The target is a DUF1064 domain-containing protein.

Target sequence: MNQTEARYAEHLAALERAGKIVGWDYEGLKLRLADKTFYTPDFLVIRASGVVELHEVKGHWEDDARVKIKVAAKQKPWFTFVAVKPGKRGEWEVERF

Starting minibinder: MREVSVNFDFKKMSKEEAKEVGAKVLEFGGIKASEIIDVFKGRNSYTVETKKGTVILLTKYGPASYEIGDVQIILEPNEVKARRLR

Predicted complex (target, then binder):
């Protein structure tokens, strides 16, 4: 777990204490995208609404990083895929796929 | 059958047991257990995945749900349910 992921884990822990998520787990699942091609999202998150979300923490928004997320989101539309990046004022910038 | 419910004890469950639980849910949805290609153990969950990309999540957390085709998968602590939507 890198430093940015560790800060996001602290954010998730605070959301859990506030009751906004039911639970979360670092690298909680592995997805198969193609033969011998796998993707482990950074975080599994279960929202208070009951929605299962998969969060990817990004230092920078890069097109190749988005490819895996887009492929996963199309193949597994029953999960919600989210990428997050640190903002300038300590907030988290969110992209949903 | 309109619904199936499978209980488990996450603390004591092996990967083999997780595969069996996932198989029961998959077979309710018409997917053969022989299509299971991977069982992944996380800290608080198991993932049972098929060759065609269907995923059964078994977790200590809940409530949660998601839908695959005509079947709703419902997650509760130490229990997974599958319910036919039609």
């Amino acid at each position: 777990m890198n430093q940015t992921e560790a800060r996001y884990a602290e954010h998730l822990a605070a959301l859990e204490r506030a009751g906004k998520i039911v639970g979360w787990d670092y690298e909680g699942l592995k997805l198969r995208l193609a033969d011998k091609t796998f993707y482990t999202p950074d975080f599994l998150v279960i929202r208070a609404s009951g929605v299962v979300e998969l969060h990817e923490v990004k230092g920078h928004w890069e097109d190749d990083a988005r490819v895996k997320i887009k492929v996963a989101a199309k193949q597994k539309p029953w999960f919600t895929f989210v990428a997050v990046k640190p903002g300038k004022r300590g907030e988290w910038e969110v992209e949903r796929f | 059958m309109r619904e199936v419910s499978v209980n488990f004890d996450f603390k004591k469950m092996s990967k083999e047991e997780a595969k069996e639980v996932g198989a029961k849910v998959l077979e309710f949805g018409g997917i053969k257990a022989s299509e299971i290609i991977d069982v992944f153990k996380g800290r608080n969950s198991y993932t049972v995945e098929t060759k065609k990309g269907t995923v059964i999540l078994l977790t200590k957390y809940g409530p949660a749900s998601y839908e695959i085709g005509d079947v709703q998968i419902i997650l509760e602590p130490n229990e997974v349910k599958a319910r036919r939507l039609r």

The structures and binding effects described here may be plausible, but all are computed rather than measured.

## Mutant 1: position 40

The starting binder is the first template, and changing its F to V at position 40 lowers predicted affinity. From the second strand, F40 lies against the target's G28, L29 and K30. Valine reaches only K30, and binder L57 also loses target L44. The smaller side chain probably covers too little of this target loop, so F40 stays.

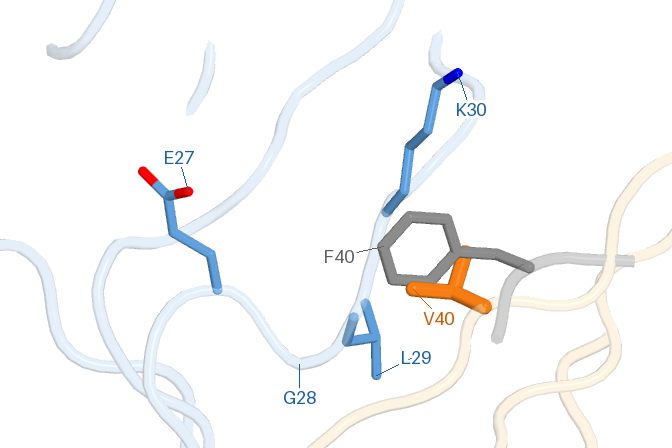
F to V at position 40, with the old side chain gray, the new one orange, and target E27, G28, L29 and K30 blue. These views use one predicted model apiece and draw its polar contacts as dashes; the text goes by what most predictions agree on, which may be fewer bonds.

## Mutant 2: position 11

With K to E at position 11, the design ranks about the same. Neither residue makes a lasting target contact from this binder loop, which may be why reversing the charge matters so little. The template keeps K11.

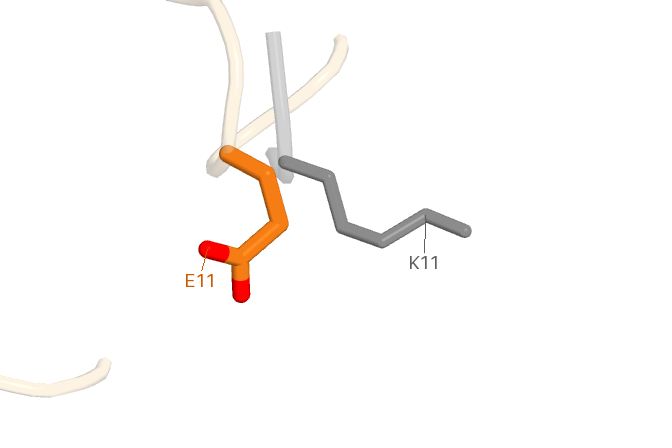
K to E at position 11, with no target residue near enough to draw.

## Mutant 3: position 55

V to E at position 55 is computed to be highly unfavorable. This fourth-strand valine rests against target K76 and F79. Glutamate keeps those neighbors, reaches L31 and even forms a salt bridge with K76, but binder E49 and L57 lose their packing on target L31 and L44, respectively. The salt bridge probably cannot repay the cost of putting a charge among hydrophobic groups.

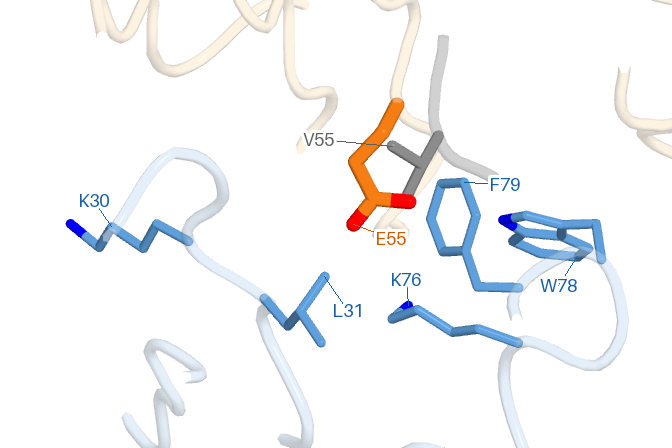
V to E at position 55, beside target K30, L31, K76, W78 and F79.

## Mutant 4: position 68

Mutating I to F at position 68 makes the modelled interaction weaker. Isoleucine, on the binder's fifth strand, sits against target W78, whereas phenylalanine only grazes it. Both are hydrophobic, so the difference seems to lie in shape.

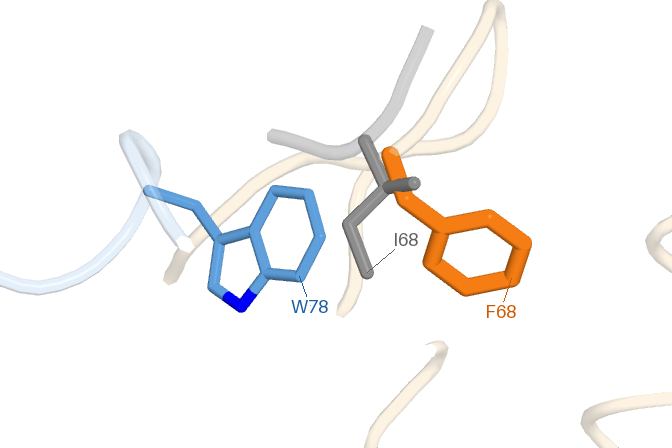
I to F at position 68, shown with target W78.

## Mutant 5: position 66

After Y to A at position 66, predicted affinity is much lower. The fifth-strand tyrosine packs against target W78 and F79, while alanine hardly reaches W78. Binder I56 picks up F79, but the D38 salt bridge to target K30 disappears, as do backbone hydrogen bonds from binder R43 and K51 to target D25 and R32. Removing the ring appears to unsettle the wider interface.

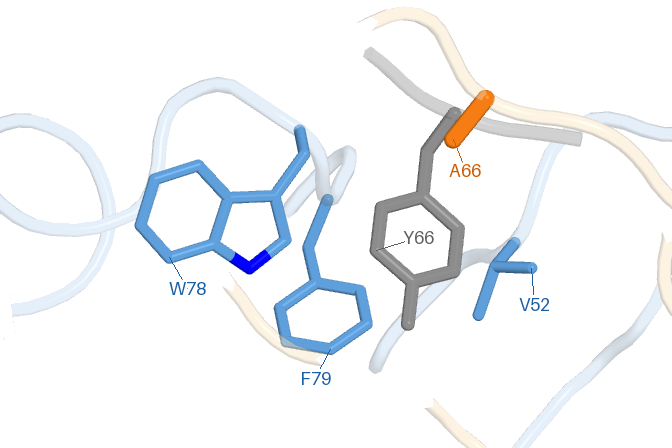
Y to A at position 66, with target V52, W78 and F79.

## Mutant 6: position 4

V to I at position 4 is computed to be neutral. This first-strand site has no persistent target contact before or after the conservative swap, and the mutation is not carried forward.

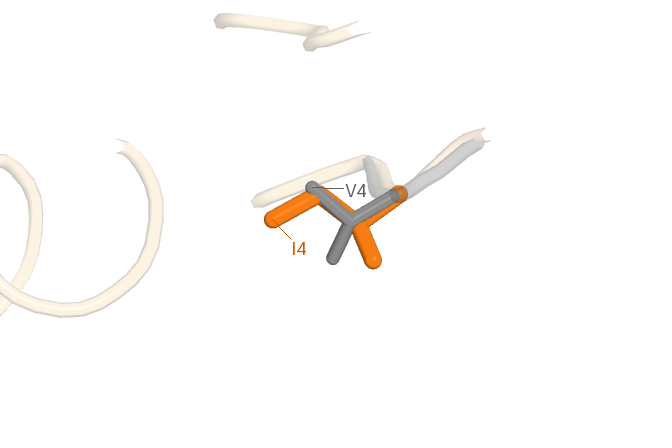
V to I at position 4, with no target residue within drawing range.

## Mutant 7: position 68

The mutant with I to D at position 68 ranks far lower than the template. Packing against target W78 dwindles to a glancing touch. Aspartate is short and charged, and probably a poor partner for the broad, mostly nonpolar tryptophan ring.

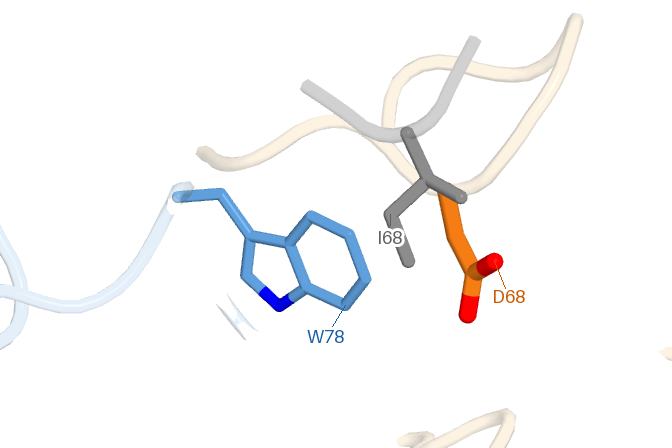
I to D at position 68, alongside target W78.

## Mutant 8: position 57

L to D at position 57 sharply weakens the modelled interaction. In the template, this fourth-strand leucine meets target L44. The mutant cannot be placed reliably on the target, so its contacts are unknown. A likely explanation is the cost of stripping water from a carboxylate at a hydrophobic site.

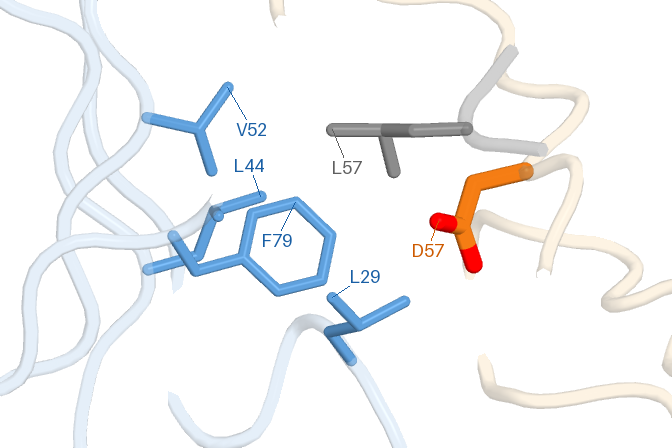
L to D at position 57, with target L29, L44, V52 and F79.

## Mutant 9: position 68

Changing I to Y at position 68 is computed to be unfavorable. Tyrosine holds no steady contact with W78 or any other target residue, and binder R43 loses its backbone hydrogen bond to target D25. Since phenylalanine and aspartate also fall short, the site seems to suit a branched aliphatic side chain. The starting design remains the template.

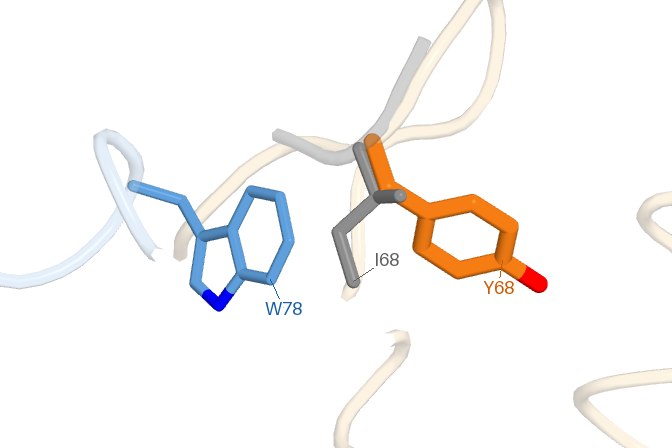
I to Y at position 68, shown with target W78.

## Mutant 10: position 43

With R to K at position 43, predicted affinity is higher. The loop arginine has a backbone hydrogen bond to target D25, while lysine has no stable contact, and the binder shifts on the target. Binder D38 trades its salt bridge with target K30 for one with R32, against which it also packs. Binder F40 exchanges target L29 for L31, and binder N44 loses its backbone hydrogen bond to D25.

The mutation preserves the charge, and the benefit plausibly comes from the rearranged interface. This mutant becomes the template.

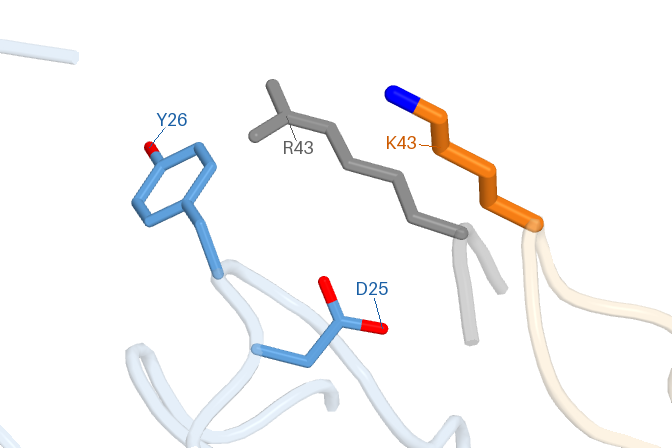
R to K at position 43, near target D25 and Y26.

## Mutant 11: position 53

G to S at position 53 leaves the modelled interaction about as strong as before. Either residue just brushes target W78 from the fourth strand. Binder T47 gains a hydrogen bond to the backbone of target K30 while binder T54 loses one to W78, changes that may offset each other. G53 is retained.

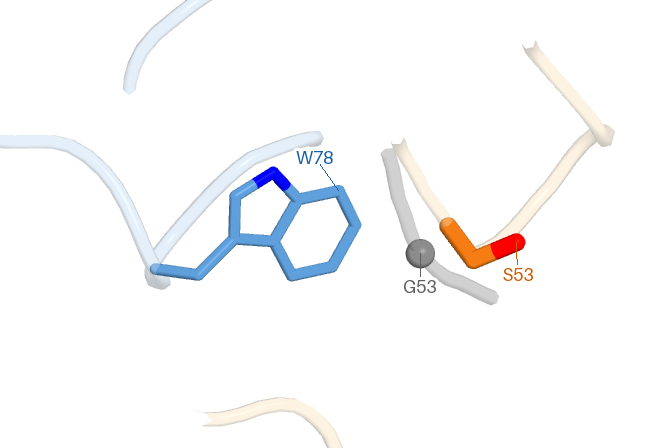
G to S at position 53, next to target W78.

## Mutant 12: position 66

Y to H at position 66 ranks much lower. Histidine still meets target W78 but lacks tyrosine's contact with F79. Elsewhere, the interface partly reverts to its starting arrangement: binder D38 lets go of target R32, and binder F40 returns from target L31 to L29. Together with the alanine result, this suggests that the site needs a ring large and hydrophobic enough to span W78 and F79.

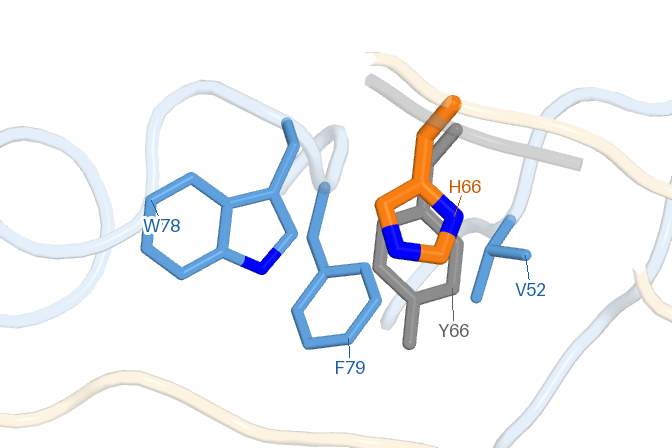
Y to H at position 66, beside target V52, W78 and F79.

## Mutant 13: position 42

Mutating G to A at position 42 makes the modelled interaction stronger. The second-strand glycine has no regular target contact, and alanine only skims target E27 and G28. Further away, hydrogen bonds appear from binder T47 to the backbone of target K30 and from binder Y61 to target D25. Alanine restricts the backbone more than glycine does, so it may steady the strand. A42 joins K43 in the template.

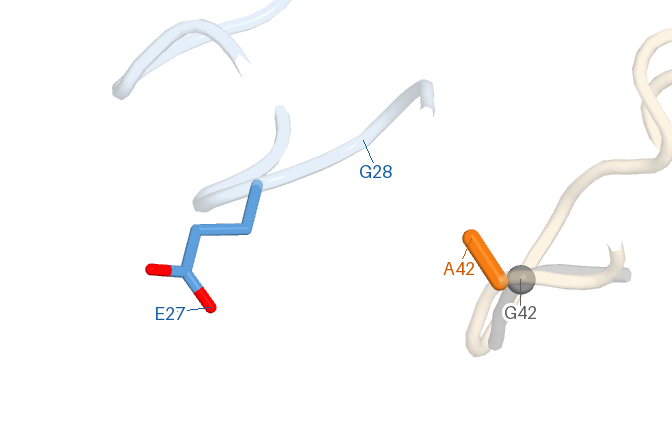
G to A at position 42, with target E27 and G28.

## Mutant 14: position 67

For E to K at position 67, predicted affinity is essentially unchanged. This fifth-strand residue makes only marginal contact with target W78, whichever charge it carries. Neighboring I68 loses its packing on W78, and the contacts do not explain why that has so little effect here. The template keeps E67.

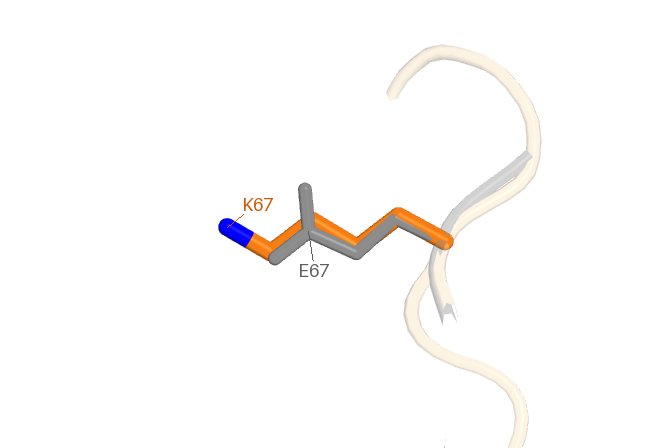
E to K at position 67, with no target residue close enough to show.

## Mutant 15: position 53

G to A at position 53 ranks level with the template and is not kept. Alanine, like glycine, scarcely touches target W78. Binder E49 stops packing against target L31 and binder T54 loses its hydrogen bond to W78, apparently at little cost. The position seems to tolerate small side chains.

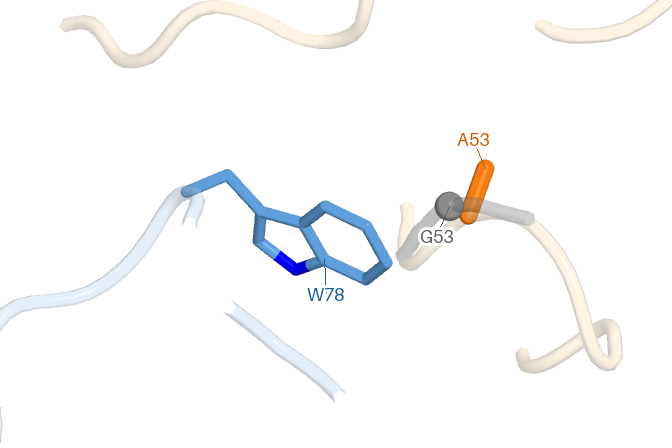
G to A at position 53, alongside target W78.

## Mutant 16: position 72

Q to K at position 72 has no appreciable computed effect. Neither side chain engages the target consistently from the sixth strand, so the added charge presumably finds no partner there. Q72 stays.

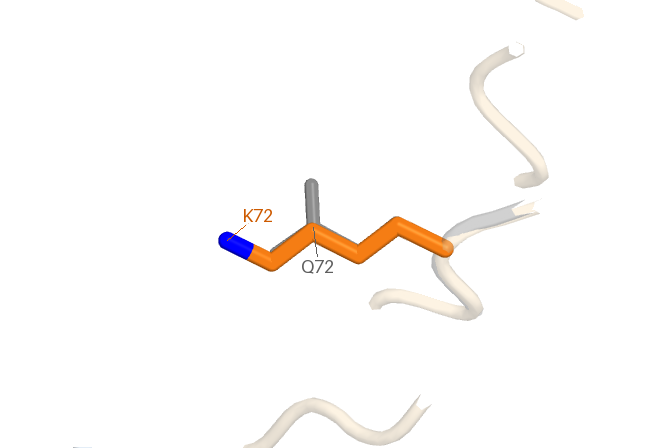
Q to K at position 72, with no target residue near enough to appear.

## The final design

The best design carries R to K at position 43 and G to A at position 42. Its predicted affinity is far higher than that of the starting binder, and its interface is modelled with confidence.

Final sequence: MREVSVNFDFKKMSKEEAKEVGAKVLEFGGIKASEIIDVFKAKNSYTVETKKGTVILLTKYGPASYEIGDVQIILEPNEVKARRLR

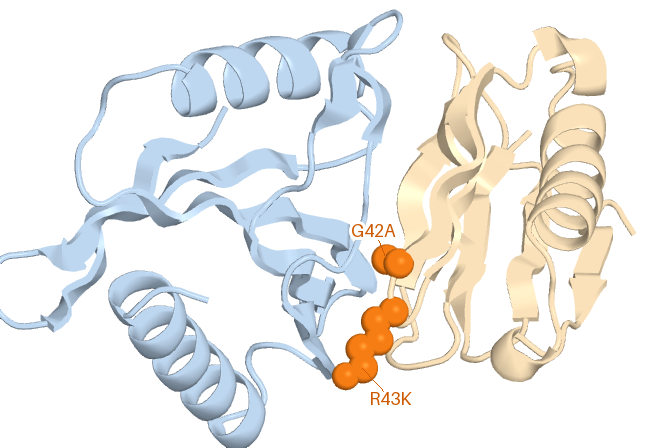
The whole final complex, with the target pale blue, the binder pale orange, and side chains that differ from the start as orange spheres.

## What this target wants

The predictions favor well-fitted hydrophobic cover for target W78 and F79. Tyrosine at binder position 66 spans both and does far better than alanine or histidine. Isoleucine at position 68 suits W78 better than the larger aromatics or aspartate.

They also favor valine at binder position 55 and leucine at 57 over the acidic replacements tried. That evidence comes from the starting pose. In the final model, the same strand packs through T54, against target W78 and F79, and I56, against target L29 and F79.

At binder position 40, phenylalanine is preferred to valine, and it ends up against target K30, L31, R32 and F38. Binder D38 and E49 form salt bridges with target R32 and K76, respectively. Binder Y61 both packs and hydrogen-bonds at target W24 and D25, while binder S45, T47 and S65 bond to the target's backbone. Apart from F40, these residues are never mutated, so their individual worth is untested.

Finally, the predictions favor alanine at 42 and lysine at 43, which seem to act by adjusting how the binder sits. The changes to avoid are shrinking the aromatics at 40 and 66, putting a bulky ring at 68, and placing a negative charge at 55, 57 or 68.